# Fitting a nanobody to an AlpA family regulator

How can one binder cover greasy side chains while also satisfying an acid, serine hydroxyls and exposed backbone? Burying hydrocarbon is favorable, but polar groups stripped of water need new partners. This is the problem posed by a site on our target, an AlpA family phage regulatory protein from Burkholderiales.

Target sequence: MKAVVRIKDIASTPNKTGILPVSPATVWRWVRDGKFPQPFKLSAGVTAWHAADIEQFIAASSAASA

Starting nanobody (VHH): EVQLVESGGGLVQPGGSLRLSCAASGFTFSNSIMSWVRQAPGKGLEWVSYILAGDGYANYADSVKGRFTISRDNSKNTLYLQMNSLRAEDTASYYCARLDFGEGPSAVWGQGTLVTVSS

The predicted pose of the binder on its target:
Amino acid sequence: MKAVVRIKDIASTPNKTGILPVSPATVWRWVRDGKFPQPFKLSAGVTAWHAADIEQFIAASSAASA
Amino acid sequence: EVQLVESGGGLVQPGGSLRLSCAASGFTFSNSIMSWVRQAPGKGLEWVSYILAGDGYANYADSVKGRFTISRDNSKNTLYLQMNSLRAEDTASYYCARLDFGEGPSAVWGQGTLVTVSS
């Protein structure tokens, strides 16, 4: 996994499978609700996440019950 | 309905090896992120490893890196954990987990298989 990832790497669409089996809209909703790691600005108009935060999110989700 | 059935646990000496299996049904296994978690006696759940659906990228807890290997066989709907160089602190019930992203990030777990590492 690259050290920095963007929404197109994380989320899935009908045409492309990302790291998580959820739509971009779901990822952004989770960010707003505080249920997903907060992104940072990589540059003007470019939002990204540290890969380590995504890996920790996946690990924590494994131990979380619904 | 989702079912996850772990097997392969047992009693093993320190330094020994075991291979855990998890038979999965009731969902599209090949599209799912799968994990192993464990619970030592009297302790909370500890994440062990996950494997992504696509190219099979895997990650491990620091406590097991270099000793454990997660793998999957999508043709058999089966998840594996190869555990080498086992230590007493690896003693736990091991659970197969499927990440479920319905209302939020969570997992569905199997019933577990007990691994005891003891002289």

All structures and effects on binding described here are computed predictions, not laboratory measurements.

Numbering runs sequentially along each chain rather than by an antibody scheme. Residues belong to the nanobody unless marked as the target's, and CDR1 to CDR3 are its binding loops. Each mutant is compared with the parent, the best design so far, and its edits carry forward only if it becomes the new parent.

## 1. Leu52Asp, Ala97Gly, Ser106Ala

Problem: What does Leu52Asp in CDR2 do alongside Ala97Gly and Ser106Ala in CDR3?

Solution: The set is predicted to be very harmful, leaving no reliable placement. In the parent, Leu52 rests on target Ile19, Ala97 grazes target Ser62 and Ser106 meets target Ala66. A charge beside isoleucine is plausibly costly, though the other edits may contribute.

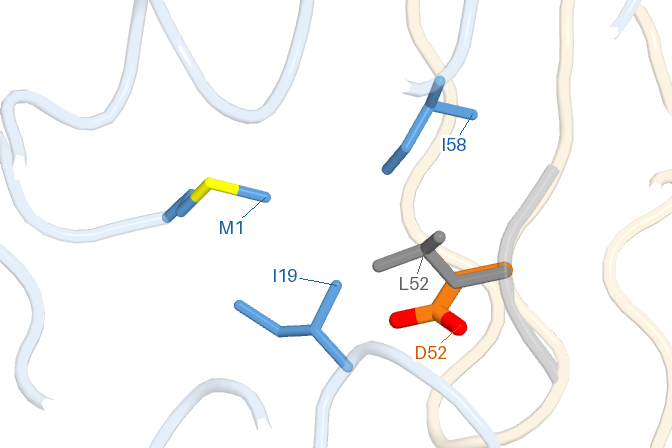
Leu52Asp overlaid on the parent's pose, with the old side chain gray, the new one orange, and target Met1, Ile19 and Ile58 blue. Only one of the repeated predictions is pictured each time, with dashes for its possible hydrogen bonds; the description keeps to bonds found in a majority of the models.

## 2. Asn31Asp, Tyr50Phe, Ser106His

Problem: How do Asn31Asp, Tyr50Phe and Ser106His, one per CDR, fare?

Solution: They are predicted to be helpful, and this mutant becomes the parent. His106 spans target Ala64, Ser65 and Ala66, where serine lay against only the last. Phe50 sheds a hydroxyl yet stays against target Glu55 and Ile58, and Asn59 now nestles against that glutamate. Position 31 makes no lasting contact either way. Broader packing may explain the gain.

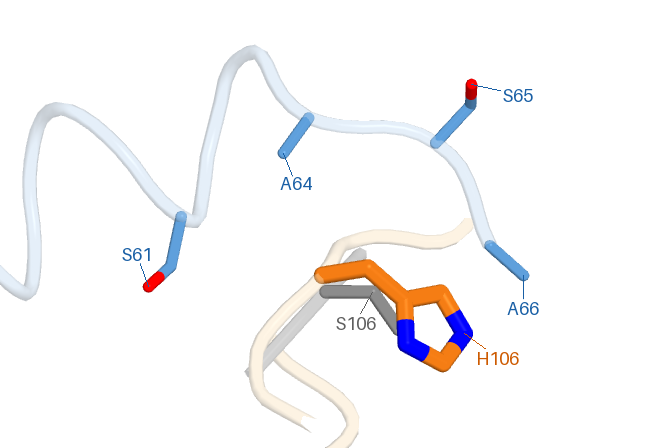
Ser106His beside target Ala64, Ser65 and Ala66.

## 3. Ile33Thr, Ala107Phe

Problem: What follows from Ile33Thr in CDR1 with Ala107Phe in CDR3?

Solution: The pair is predicted to be severely harmful, and no trustworthy complex emerges. Ile33 only skims the target, whereas Ala107 sits on target Ser62 and forms backbone hydrogen bonds with target Ser61 and Ala64. A phenyl ring may force those backbones apart.

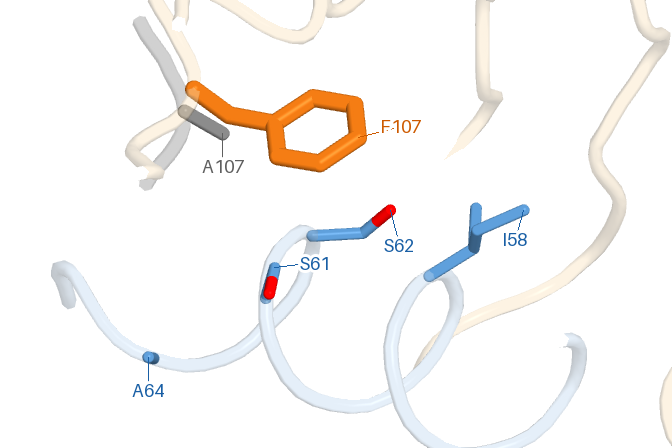
Ala107Phe near target Ser61, Ser62 and Ala64.

## 4. Phe50Tyr, His106Ser

Problem: What if Phe50Tyr and His106Ser restore two starting residues?

Solution: Reverting is predicted to be harmful. Tyr50 keeps the same neighbors, but Ser106 merely brushes the target's tail. Asn59 loses its packing against target Glu55, and Ala107 its backbone bond to target Ser61. Asp31 remains, so the earlier gain probably involves position 50, 106 or both.

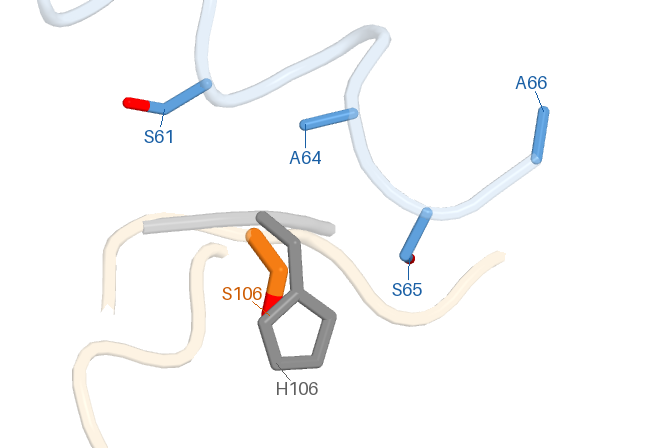
His106Ser beside target Ala64, Ser65 and Ala66.

## 5. Asn59Asp, Phe101Tyr

Problem: How does the design respond to Asn59Asp in CDR2 and Phe101Tyr in CDR3?

Solution: Together they are predicted to be very harmful, with no dependable pose. Asn59 hydrogen-bonds to target Glu55, which aspartate would likely repel. Phe101 lies among target Pro21, Val22, Trp30 and Phe57, where an added hydroxyl might lack a partner. Either could be responsible.

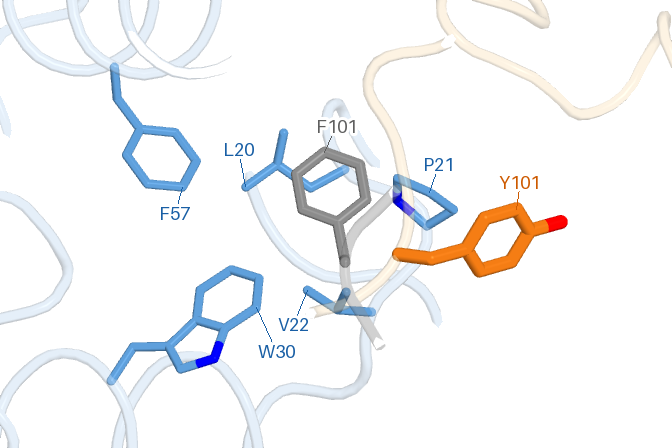
Phe101Tyr overlaid on the parent's pose, among target Pro21, Val22, Trp30 and Phe57.

## 6. Ile33Val, Ser35Gln, Leu99Asn

Problem: What comes of Ile33Val and Ser35Gln in CDR1 plus Leu99Asn in CDR3?

Solution: This mutant is predicted to be strongly harmful and cannot be placed with confidence. In the parent, Ser35 hydrogen-bonds to target Ser62, Leu99 covers target Ser61 and Ser62, and Ile33 makes only glancing contacts. Glutamine may crowd this spot, while asparagine gives up leucine's nonpolar surface.

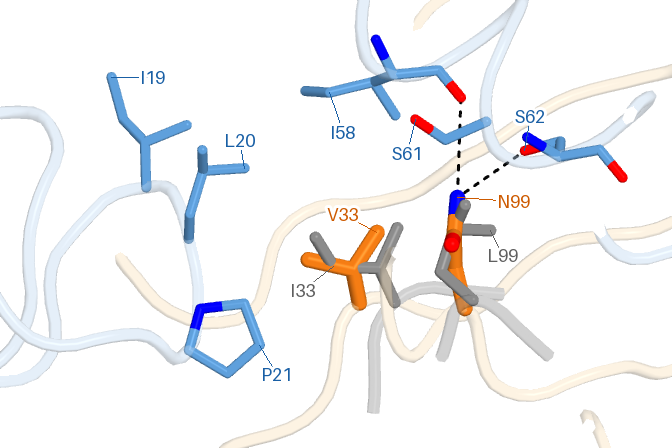
Leu99Asn and Ile33Val with target Ile19, Ile58, Ser61 and Ser62.

## 7. Phe50Tyr, His106Ser, Ala107Val

Problem: What happens when Ala107Val joins Phe50Tyr and His106Ser?

Solution: The result is predicted to be very harmful. Tyr50 retains its partners, but Ser106 disengages, and Val107 touches target Ser62 without alanine's backbone bonds. Only valine distinguishes this from mutant 4, suggesting that its branched side chain adds damage by obstructing backbone pairing.

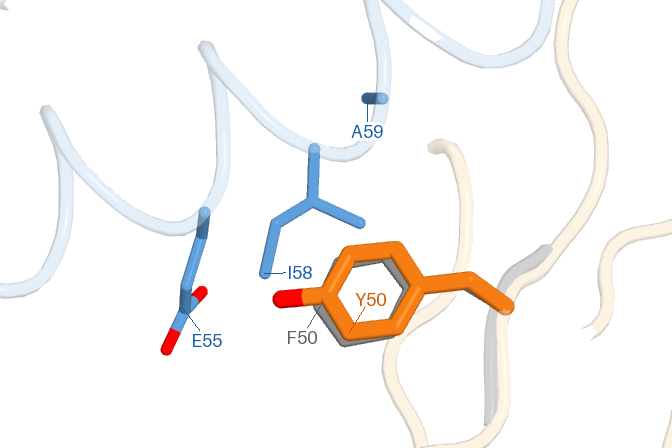
Phe50Tyr beside target Glu55, Ile58 and Ala59.

## 8. Gly54Thr, Asp100Glu, Glu103Pro

Problem: Where does Gly54Thr in CDR2 lead, with Asp100Glu and Glu103Pro in CDR3?

Solution: The trio is predicted to be helpful, giving a new parent. None of the old residues touches the target consistently. Now Thr54 grazes target Thr17 and Gly18, Pro103 brushes target Trp30, and Glu100 stays clear. Phe101 trades target Phe57 for target Leu20. Proline may steady the loop, but no edit is isolated.

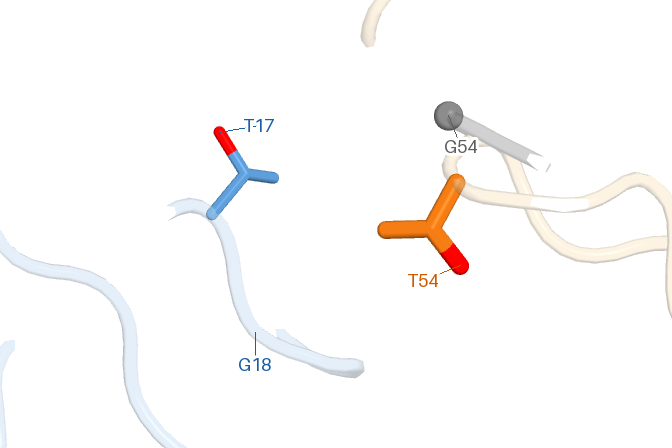
Gly54Thr near target Thr17 and Gly18.

## 9. Phe50Leu, Pro105Gly

Problem: What is the effect of Phe50Leu in CDR2 with Pro105Gly in CDR3?

Solution: It is predicted to be severely harmful. Leu50 keeps target Ile58 but loses target Glu55, and Gly105 abandons proline's seat on target Trp30 and Phe57. Ala107 also loses its backbone bond to target Ala64. Lost ring surfaces and a looser loop probably outweigh new contacts by Ile33 and Thr54.

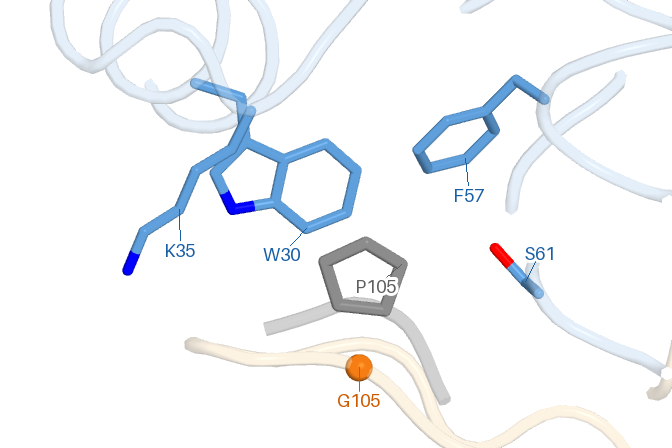
Pro105Gly near target Trp30 and Phe57.

## 10. Ser35Asn, Pro105Met

Problem: How do the larger side chains of Ser35Asn and Pro105Met perform?

Solution: They are predicted to be very harmful. Asn35 touches target Ser62 without serine's hydrogen bond. Met105 contacts target Phe57, Ile58 and Ser61 but leaves target Trp30, and Phe101 loses target Leu20. New hydrogen bonds from the Gly102 and Pro103 backbone to target Trp30 apparently cannot compensate.

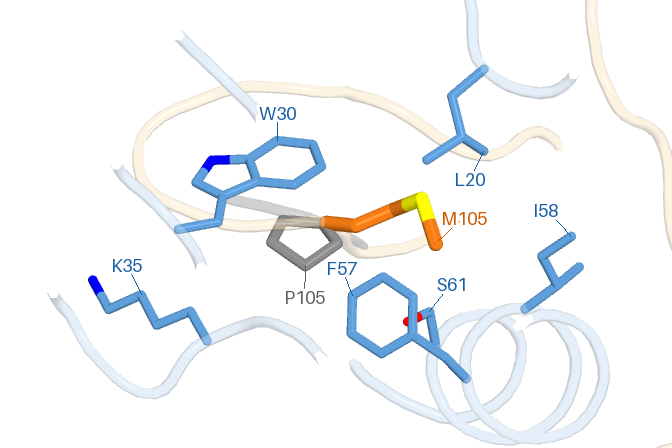
Pro105Met among target Trp30, Phe57, Ile58 and Ser61.

## 11. Ala58Ser, Gly102Arg

Problem: What changes with Ala58Ser in CDR2 and Gly102Arg in CDR3?

Solution: These edits are predicted to be helpful, and the mutant takes over as parent. Neither position holds a stable contact with the target before or after, so the contacts do not explain the gain.

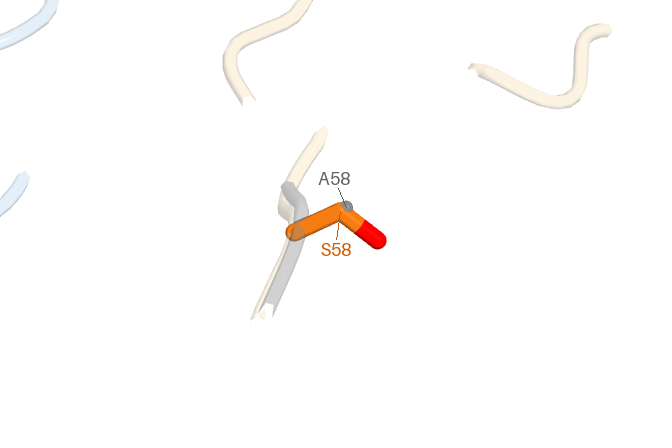
Ala58Ser, with no target residue close enough to draw.

## 12. Leu99Ser, His106Ser

Problem: How does CDR3 respond to Leu99Ser and His106Ser?

Solution: The two serines are predicted to be strongly harmful. Ser99 hydrogen-bonds to target Ser61 but surrenders leucine's packing across target Ile58, Ser61 and Ser62. Ser106 only skims the tail that histidine covered, and Ser35 loses its bond to target Ser62. The new bond seems a poor exchange for that coverage.

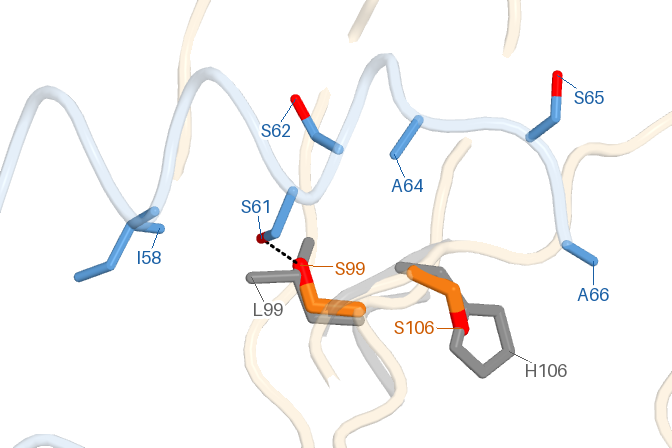
Leu99Ser and His106Ser with target Ile58, Ser61, Ser62 and Ala64 to Ala66.

## 13. Tyr57His, Leu99Tyr, Phe101Leu

Problem: What does Tyr57His in CDR2 do with Leu99Tyr and Phe101Leu in CDR3?

Solution: The combination is predicted to be very harmful, yielding no credible pose. Tyr57 lies against target Met1 and hydrogen-bonds to target Glu55, which the shorter histidine might miss. Tyr99 may overfill leucine's place by target Ile58, while Leu101 may underfill the patch around target Val22.

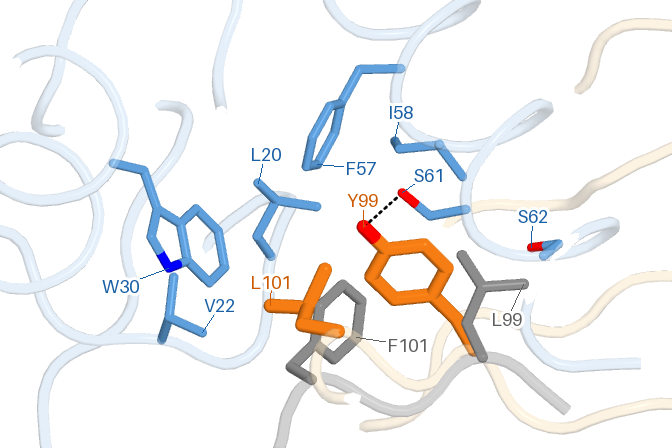
Phe101Leu and Leu99Tyr near target Val22, Trp30, Ile58 and Ser62.

## 14. Ser35Pro, Leu52Ile, Thr54Lys

Problem: What results from Ser35Pro in CDR1 with Leu52Ile and Thr54Lys in CDR2?

Solution: This set is predicted to be severely harmful. Pro35 meets target Ser62 with no hydroxyl for bonding, and Ile52 only grazes target Ile19, where leucine sat snugly. Lys54 preserves the contact with target Thr17, making the first two edits likelier causes.

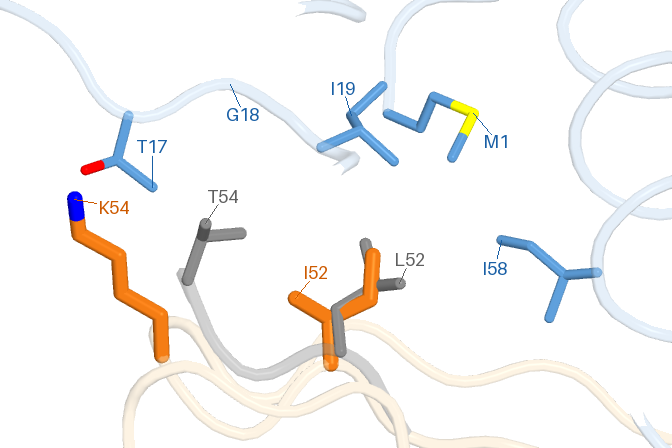
Leu52Ile and Thr54Lys near target Met1, Thr17 and Ile19.

## 15. Thr54Ile, Tyr57Thr, Ala107Leu

Problem: How do Thr54Ile and Tyr57Thr in CDR2 combine with Ala107Leu in CDR3?

Solution: They are predicted to be very harmful. Ile54 shifts from target Thr17 to target Gly18 and Ile19. Thr57 keeps target Met1 but loses target Glu55. Leu107 touches target Ser62 and Ser65 without the backbone bonds, again suggesting little room at this position.

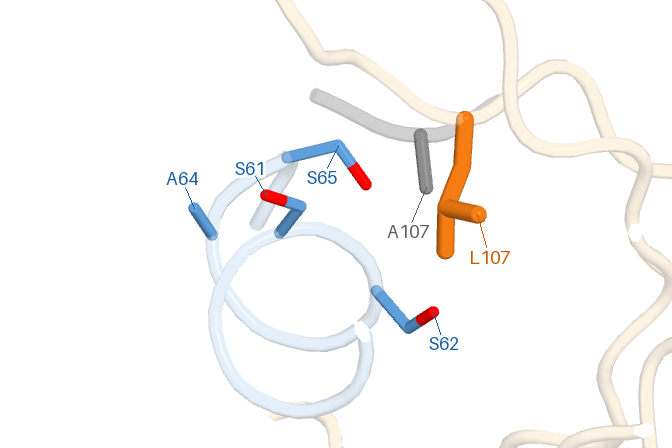
Ala107Leu beside target Ser61, Ser62, Ala64 and Ser65.

## 16. Phe50Tyr, Thr54Ile, Phe101Leu

Problem: What about Phe50Tyr and Thr54Ile in CDR2 with Phe101Leu in CDR3?

Solution: The mutant is predicted to be strongly harmful. Tyr50 keeps its neighbors, and Ile54 adds target Gly18 and Ile19. Leu101 swaps target Val22 for target Phe57, while Leu99 leaves target Ile58. The missing aromatic ring may matter, but these modest shifts do not clearly explain so large a drop.

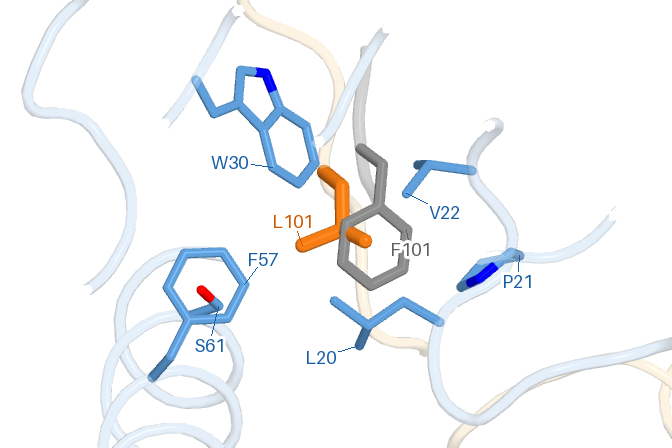
Phe101Leu among target Leu20, Pro21, Val22, Trp30 and Phe57.

## What this target wants

Mutant 11 is the best design overall, predicted to be far better than the start. It carries Asn31Asp, Tyr50Phe, Gly54Thr, Ala58Ser, Asp100Glu, Gly102Arg, Glu103Pro and Ser106His.

Final sequence: EVQLVESGGGLVQPGGSLRLSCAASGFTFSDSIMSWVRQAPGKGLEWVSFILATDGYSNYADSVKGRFTISRDNSKNTLYLQMNSLRAEDTASYYCARLEFRPGPHAVWGQGTLVTVSS

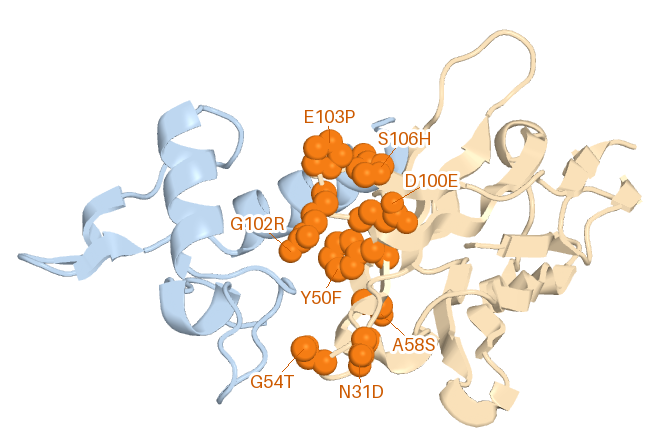
The final complex, with the target pale blue, the nanobody pale orange and side chains that differ from the start as orange spheres.

The predictions favor nonpolar cover for the target's greasy surface: Phe101 on target Leu20, Pro21, Val22 and Trp30, Pro105 on target Trp30 and Phe57, Phe50 and Leu99 on target Ile58, and Leu52 on target Ile19.

For polar groups, they favor neutral hydrogen-bond partners, with Tyr57 and Asn59 at target Glu55 and a small Ser35 at target Ser62. Toward the target's tail, they favor a compact Ala107 that lets the backbones pair, with the broad rings of His106 and the unedited framework residue Trp109 alongside.

Because the edits come in groups, rules for single positions remain inferences. The predictions argue against bulk at 107, acids at 52 or 59, replacing Ser35, and trimming the side chains at 57, 99, 101, 105 or 106.